A lone tryptophan sits in a loop of the target, a GRAM domain-containing protein from an unclassified Synechococcus, at a site rich in greasy side chains. The binder is an antibody Fv, with its heavy chain (HC) and light chain (LC) each numbered sequentially. All structures and binding outcomes here are computed predictions, and none comes from an assay.

Target: MQTKLEAGEAILRKSPANHQRGIEAVGGRLYLTQQRLIFEAHAFNVQTGATVVPLPSITALRKDWTLLFGAIPVFPNCLVVSSQAGEDNRFTLFRRTPWIEEIQKLKGMT

Starting design: VH: QVQLVQSGAEVKKPGSSVKVSCKAFGGSLSNYLVSWVRQAPGQGLEWMGRIIPIYGFANYAQKFQGRVTLIADKSTNTAYMELSSLRSEDTAVYYCAGLDIFNPKSPSDIWGQGTMVTVSS VL: DIQMTQSPSSLSASVGDRVTITCRASQGIKYALAWYQQKPEKAPKSLIYAAYRLQSGVPSRFSGSGSGTDFTLTISSLQPEDFATYYCQQYYGGISTFGGGTKVEIK

This is the structural model for those sequences.
């Protein structure tokens, strides 16, 4: 992991993932901490390639299909993360349910 | 290098059903999405539906909902399109077309040779 | 289902002409548009996908442009083998639709 964590911040979950934006899909790793989701693309510098979604900013989590060309549903393995400040982030994951449950649990803790 | 080979021409009576086959050669059908497209004589292309063979999940154009069933049989590497309650306006050439999930390009990259279905009394 | 309006329905042209064919979607489809060429008694052939990406083996005189609702196929210098019927196809989501087609005929 290249992204610098804050004091007391720990990696709670990590997985290989694809991040889909438009018609492009980028391979990398998705991380969950107490504070945020962090996606790091393969072969990119952390300062230029990381996508960070703060947990408080997340408005919805849903299961959906992974899309070819951003358009054609092919595999039922996409986690969609909606947030206040931007477009949805679509992540292809091996198992989505544990991510959803853990994020919801963390958001319920104050 | 996958090839799609379709079953032969059929003549059907109104009210009956037809089942057109589309067999994949040189690769696994599980690597593809399979679409079905028909063309009435002198007319344009009409999309009927698409199946994801690995899951058996299909989507259908609204016009055909309830009359068309798409099937994928992984054990025989064959996709099927079944159209029921046939009418004379169903007379057409029926094509299967494939999209390679793992090397995707056009949504209908490879095409079968077509199957003529004639509906007449 | 998303409707595709393709125009013109037919056109006459000479070898060497620039030919432009348009498709309009009834709602936004981003870049989810493909173009096909079909000759009589043959299956369609894929030309372009993702609105602008040329299929392997397709001559560079073919190009596609557009996004959202309005799309164009251009043949920069028509050749004898290009006399055919052309179709657009939207593939945004689980359900796809073809345009009505454009027959390109020799003048």
């Amino acid at each position: 992991m290249q992204t610098k964590l804050e004091a007391g911040e720990a990696i709670l979950r990590k997985s290989p993932a694809n991040h889909q934006r438009g018609i492009e899909a980028v391979g990398g790793r998705l991380y969950l901490t107490q504070q945020r989701l962090i996606f790091e693309a393969h072969a990119f510098n952390v300062q230029t390639g990381a996508t960070v979604v703060p947990l408080p900013s997340i408005t919805a989590l849903r299961k959906d299909w992974t899309l070819l060309f951003g358009a054609i549903p092919v595999f039922p393995n996409c986690l969609v993360v909606s947030s206040q400040a931007g477009e949805d982030n679509r992540f292809t994951l091996f198992r989505r349910t544990p991510w959803i449950e853990e994020i919801q649990k963390l958001k319920g803790m104050t | 290098q996958v090839q799609l080979v379709q079953s032969g021409a059929e003549v059907k009576k109104p009210g009956s059903s037809v089942k057109v086959s589309c067999k994949a050669f040189g690769g696994s059908l599980s690597n593809y999405l399979v679409s079905w497209v028909r063309q009435a004589p002198g007319q344009g292309l009409e999309w009927m539906g698409r199946i994801i063979p690995i899951y058996g999940f299909a989507n259908y154009a609204q016009k055909f909902q309830g009359r068309v069933t798409l099937i994928a049989d992984k054990s025989t590497n064959t996709a099927y399109m079944e159209l029921s309650s046939l009418r004379s306006e169903d007379t057409a050439v029926y094509y299967c077309a494939g999209l390679d999930i793992f090397n995707p390009k056009s949504p209908s990259d490879i095409w079968g040779q077509g199957t003529m279905v004639t509906v007449s009394s | 289902d998303i409707q595709m309006t393709q125009s013109p329905s037919s056109l006459s042209a000479s070898v060497g002409d620039r030919v432009t064919i348009t498709c309009r979607a009834s709602q936004g489809i981003k870049y989810a548009l493909a173009w096909y060429q079909q000759k009589p008694e043959k299956a369609p052939k894929s030309l372009i996908y993702a609105a602008y990406r040329l299929q392997s083996g397709v001559p560079s005189r073919f190009s596609g442009s557009g996004s959202g609702t309005d799309f164009t196929l251009t043949i920069s210098s028509l050749q004898p083998e290009d006399f055919a019927t052309y179709y657009c196809q939207q593939y945004y989501g689980g359900i796809s639709t073809f345009g009505g087609g454009t027959k390109v005929e020799i003048k």

Each step mutates the best design so far, called the parent.

Problem: In which direction does glutamate in place of HC Ser106 push predicted binding?

Solution: Upward, and this becomes the parent. Serine has no steady contact and glutamate only grazes target Phe69, so the benefit may be indirect. HC Arg50 gains a hydrogen bond to the target's Pro73 backbone, and HC Ile101 and Pro107 settle against target Val74 and Phe69 respectively, while HC Leu33 and Pro104 loosen.

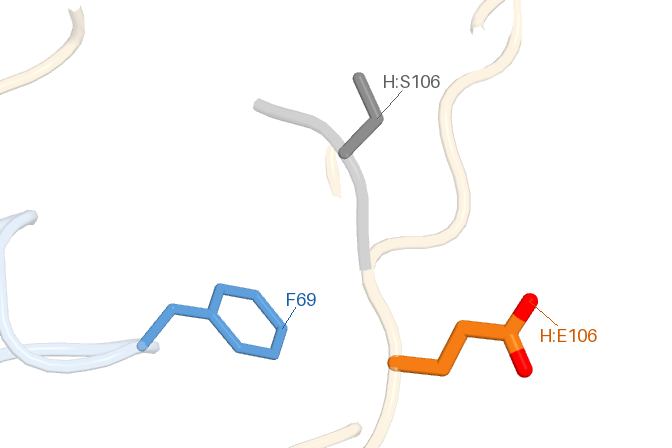
Glutamate (orange) in place of HC Ser106 (gray, overlaid on the new pose), with target Phe69 (blue). In every panel, a dashed line is a polar contact in that particular model; the text counts only contacts that most of the models share.

Problem: Does arginine in place of LC Tyr91, with aspartate in place of LC Gly93, raise, lower or preserve predicted binding?

Solution: It lowers it sharply, leaving no reliable pose. In the parent, Tyr91 rests on target Ala71 and Ile72, and Gly93 hydrogen-bonds to Ala71, backbone to backbone. One or both new charges may suit these spots poorly.

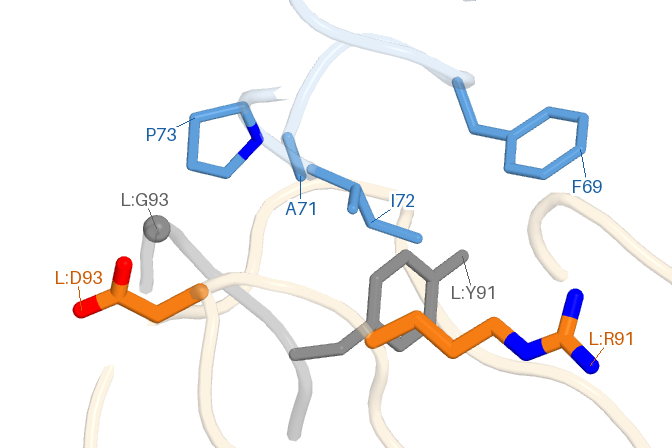
LC Arg91 and Asp93, with target Phe69, Ala71, Ile72 and Pro73.

Problem: Rank phenylalanine in place of HC Leu99 against the parent: which is predicted to bind more strongly?

Solution: The parent. Its leucine fits against target Leu68 and Phe69, whereas the variant cannot be placed confidently. A rigid ring, though also hydrophobic, is probably too bulky here.

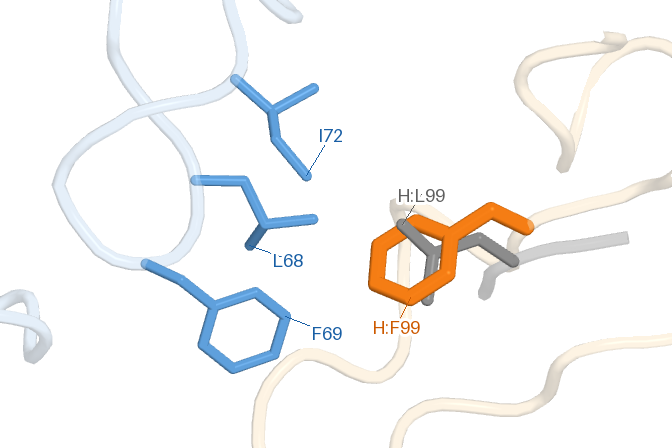
Phenylalanine in place of HC Leu99, with target Leu68, Phe69 and Ile72.

Problem: Does asparagine in place of HC Arg50, with phenylalanine in place of LC Tyr49, improve modelled binding, or is it a liability?

Solution: Neither; it looks neutral, and the parent stays. Asparagine loses the hydrogen bond to target Pro73. Phenylalanine leans on target Phe69, where tyrosine only brushes target Ile23, so loss and gain may cancel.

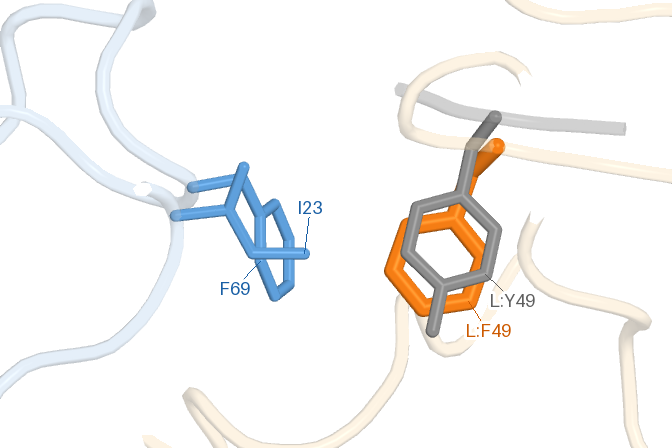
Phenylalanine in place of LC Tyr49, with target Ile23 and Phe69.

Problem: Does serine in place of HC Arg50, with phenylalanine in place of HC Tyr55, render the binder less effective?

Solution: Yes, it is predicted to be less effective. Serine is probably too short to reach target Pro73, and the ring that lies on target Phe75 and Pro76 loses its hydroxyl. No dependable pose emerges to show which matters.

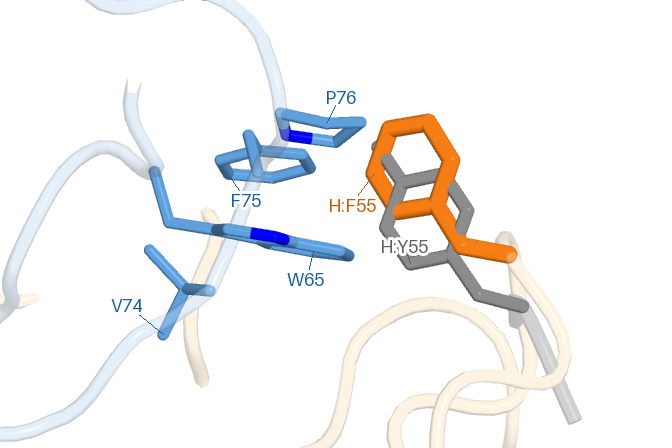
Phenylalanine in place of HC Tyr55, with target Trp65, Phe75 and Pro76.

Problem: Would the variant with methionine, tyrosine and leucine in place of HC Leu33, Arg50 and Pro107, plus asparagine in place of LC Tyr49, be expected to bind the target better or worse than the parent?

Solution: Worse than the parent, by prediction, with an uncertain pose. Leu33 and Tyr49 make only glancing contacts, but Arg50 bonds to target Pro73 and Pro107 presses on target Phe69. Disturbing those two is a plausible, unproven cause.

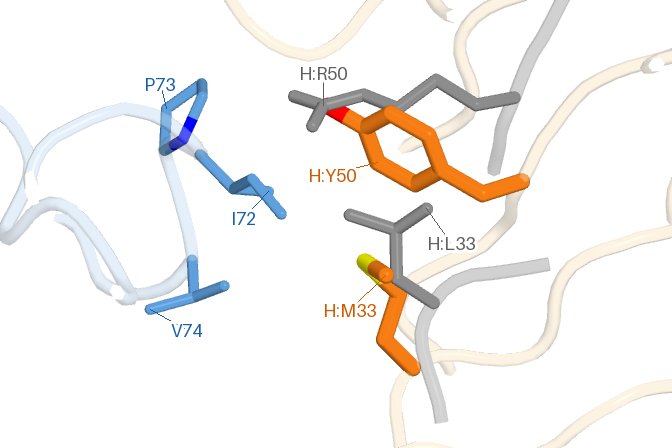
HC Tyr50 and Met33, with target Ile72, Pro73 and Val74.

Problem: In which direction do serines in place of HC Ile101 and LC Gly94 push computed binding?

Solution: Downward. Isoleucine nestles among target Leu68, Val74 and Phe75, while small, polar serine merely skims Leu68 and Phe75. HC Arg50 also loses its hydrogen bond, although HC Leu33 regains target Val74. LC position 94 grazes target Pro73 either way, so lost hydrophobic packing seems the likelier cause.

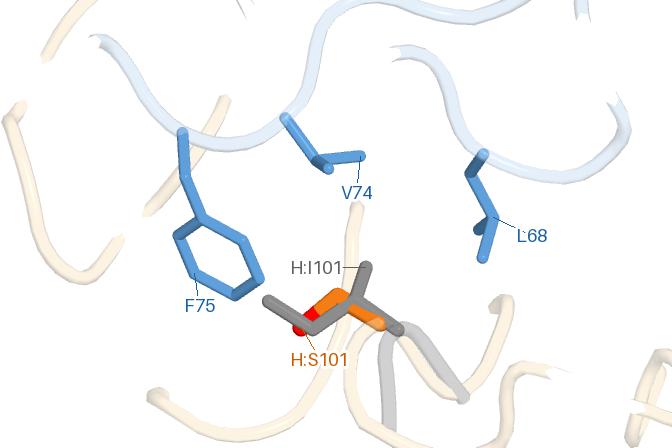
Serine in place of HC Ile101, with target Leu68, Val74 and Phe75.

Problem: Does phenylalanine in place of HC Pro104 raise, lower or preserve predicted binding?

Solution: It raises it, giving a new parent. Proline hardly reaches target Leu68 and Phe69, but the larger ring lies against target Leu68 and Phe75, presumably burying more greasy surface. HC Tyr55 also picks up target Trp65.

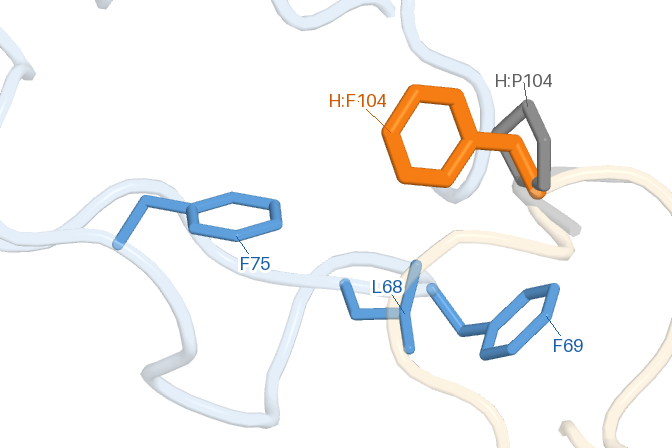
Phenylalanine in place of HC Pro104, with target Leu68, Phe69 and Phe75.

Problem: Rank asparagine in place of LC Gly94 against the parent: which is expected to bind more strongly?

Solution: Neither; they look equivalent, so the parent stands. Both residues only brush target Pro73. HC Arg50 stops packing against that proline, at no evident cost.

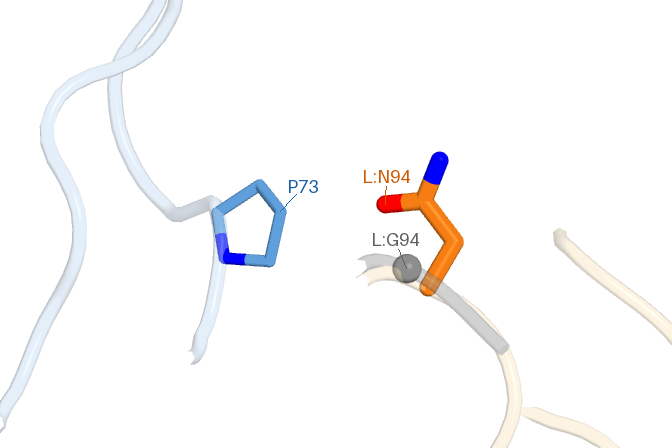
Asparagine in place of LC Gly94, with target Pro73.

Problem: Does isoleucine in place of HC Arg50, with valine in place of HC Phe57, improve binding, or is it a liability?

Solution: It is a predicted liability. Isoleucine keeps neither arginine's hydrogen bond nor its packing at target Pro73. Valine still meets target Trp65, and target Val74 trades HC Ile52 for HC Leu33. Either mutation could be responsible.

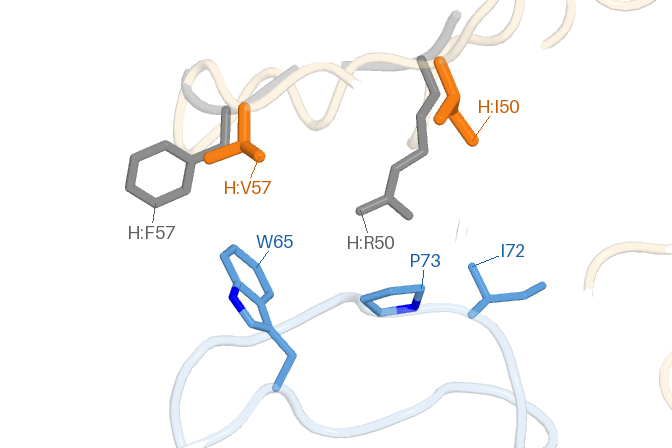
HC Ile50 and Val57, with target Trp65, Ile72 and Pro73.

Problem: Do isoleucine and tyrosine in place of HC Leu33 and Leu99, with phenylalanine and serine in place of LC Tyr92 and Gly93, render the binder less effective?

Solution: Yes, far less effective in the prediction, with no trustworthy pose. The parent's Leu99 sits against target Leu68 and Ile72, where a ring may again be too large. Leu33 and Tyr92 have little contact to lose, but Gly93 bonds to target Ala71, so blame remains uncertain.

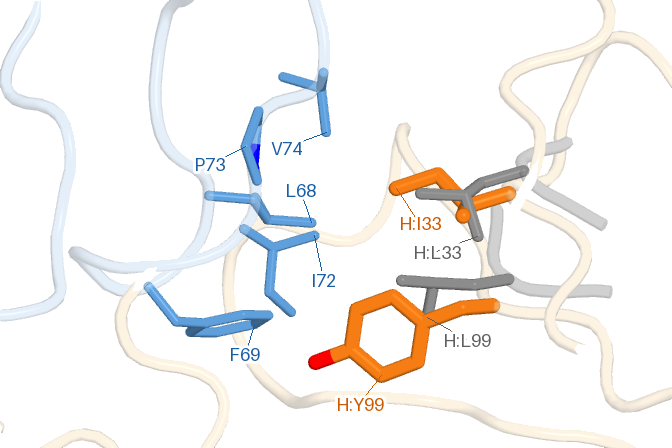
HC Ile33 and Tyr99, with target Leu68, Ile72 and Val74.

Problem: Would the variant with glutamate in place of LC Arg53 bind the target better or worse than the parent?

Solution: Worse, as modelled. Contact with target Ile23 survives, but the salt bridge to target Glu24 disappears, and the two acids probably repel. HC Phe104 also slips off target Phe75.

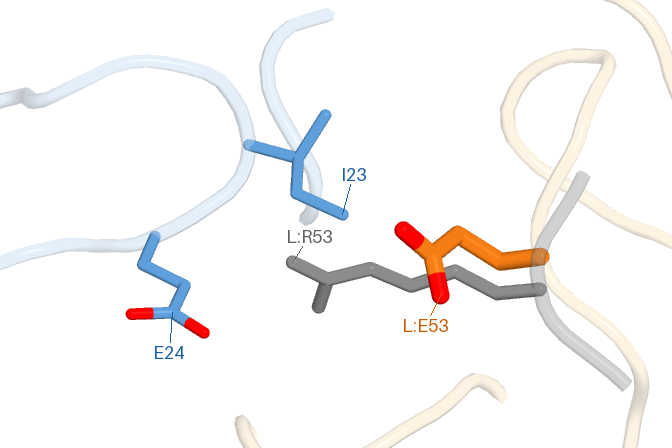
Glutamate in place of LC Arg53, with target Ile23 and Glu24.

Problem: In which direction does leucine in place of HC Ile52, with arginine in place of LC Gly93, push predicted binding?

Solution: Upward, and both are carried forward. Leucine keeps isoleucine's contacts with target Trp65 and Val74. Arginine preserves the backbone bond to target Ala71, leans on target Leu67 and forms a salt bridge with target Asp64. These additions may outweigh the nearby like charge of target Arg90 and HC Arg50's lost packing, though neither mutation is tested alone.

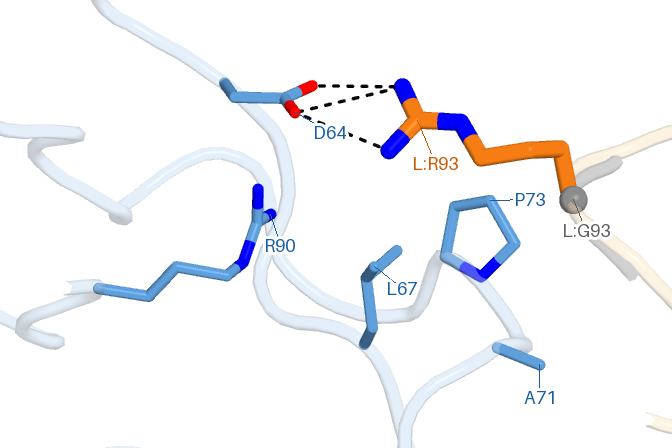
Arginine in place of LC Gly93, with target Asp64, Leu67, Ala71 and Arg90.

Problem: Does proline in place of HC Leu52 raise, lower or preserve computed binding?

Solution: It lowers it. Proline gives up target Trp65 and Val74, HC Phe57 also leaves Trp65, and HC Arg50 loses its hydrogen bond. Such spreading losses suggest that proline's constrained backbone distorts the loop.

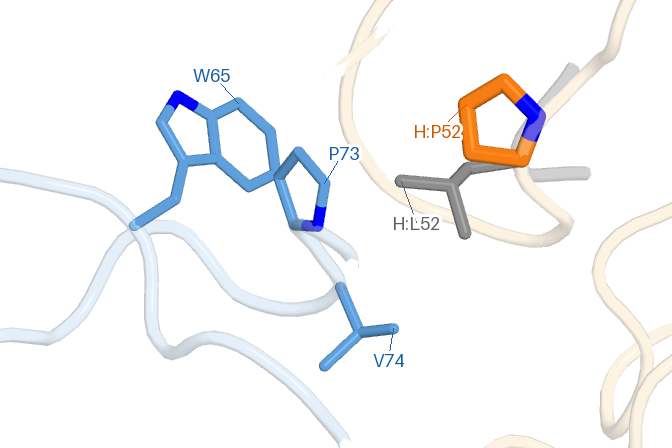
Proline in place of HC Leu52, with target Trp65, Pro73 and Val74.

Problem: Rank histidine, proline and glutamate in place of HC Phe57, Phe104 and Asp109, plus asparagine in place of LC Gly94, against the parent: which is predicted to bind more strongly?

Solution: The variant, which becomes the parent. Histidine keeps target Trp65, neither acid at HC 109 makes steady contact, and LC position 94 still skims target Pro73. The restored proline gives up phenylalanine's packing and only grazes target Leu68 and Phe69. These contacts do not explain the gain.

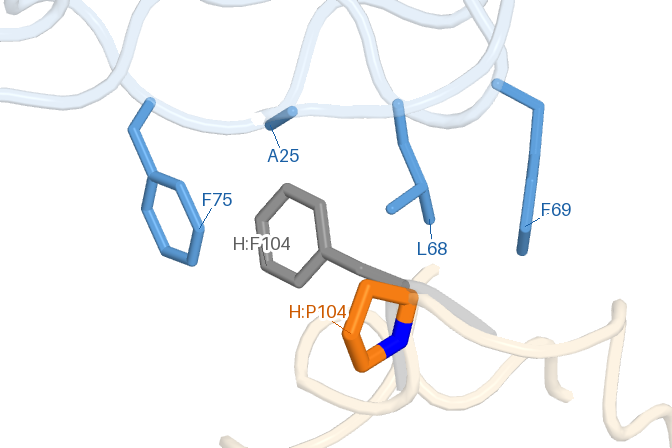
Proline in place of HC Phe104, with target Leu68, Phe69 and Phe75.

Problem: Does phenylalanine in place of HC Tyr55, with threonine in place of LC Tyr91, improve binding, or is it a liability?

Solution: It is modelled as a liability. Phenylalanine retains target Trp65, Phe75 and Pro76, while threonine holds target Ile72 but loses Ala71. That reduced reach may be the cause, despite HC Leu99 gaining target Leu68 and LC Tyr49 gaining target Phe69.

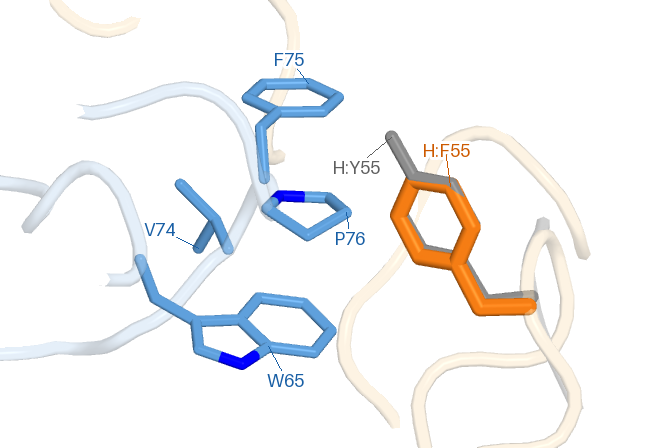
Phenylalanine in place of HC Tyr55, with target Trp65, Val74, Phe75 and Pro76.

Problem: Does leucine in place of LC Tyr92 render the binder less effective?

Solution: No; it is predicted to be about equally effective, and the parent is kept. Leucine rests on target Ala71, which tyrosine scarcely reaches, but covering so small a side chain may add little.

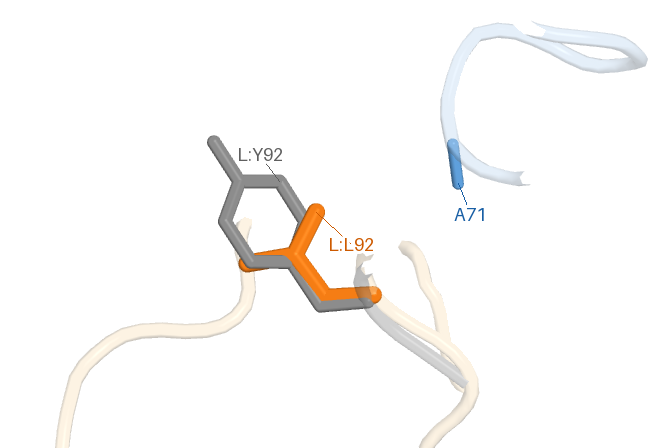
Leucine in place of LC Tyr92, with target Ala71.

That parent is the best design overall, with a confidently modelled interface and far better predicted binding than the start. It carries HC Leu52, His57, Glu106 and Glu109, and LC Arg93 and Asn94, with HC 104 back to proline.

Final design: VH: QVQLVQSGAEVKKPGSSVKVSCKAFGGSLSNYLVSWVRQAPGQGLEWMGRILPIYGHANYAQKFQGRVTLIADKSTNTAYMELSSLRSEDTAVYYCAGLDIFNPKEPSEIWGQGTMVTVSS VL: DIQMTQSPSSLSASVGDRVTITCRASQGIKYALAWYQQKPEKAPKSLIYAAYRLQSGVPSRFSGSGSGTDFTLTISSLQPEDFATYYCQQYYRNISTFGGGTKVEIK

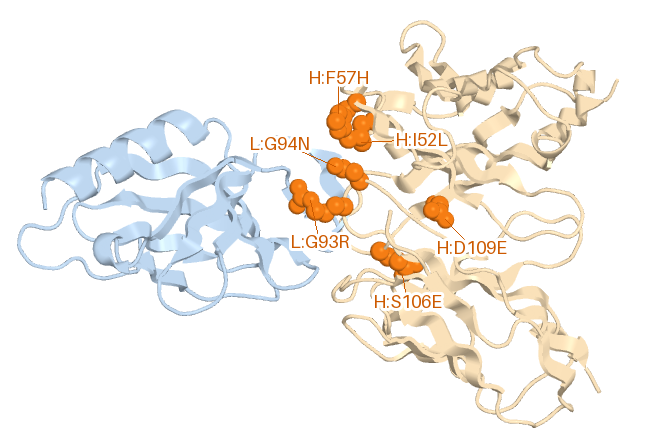
The final complex, with the target pale blue, the binder pale orange and side chains that differ from the start as orange spheres.

The predictions favor a well-fitted hydrophobic center. Branched aliphatic side chains suit HC 52, 99 and 101, against target Trp65, Ile72, Val74 and Phe75. Rings at HC 55, 57 and 102 cover target Trp65, Phe75 and Pro76, while LC Tyr91 spans target Ala71 and Ile72, and HC Pro107 meets target Phe69.

Around that center, they favor arginines at LC 53 and 93, facing target Glu24 and Asp64, with the backbone bond to target Ala71 intact. Glutamate at HC 106 helps, apparently indirectly. HC Arg50 seems worth keeping for its bond to target Pro73, although one neutral variant does without it.

They disfavor a ring at HC 99, proline at HC 52 and an acid at LC 53. Less certainly, because those mutations come in pairs, they also argue against shrinking HC Ile101 or removing the ring of LC Tyr91.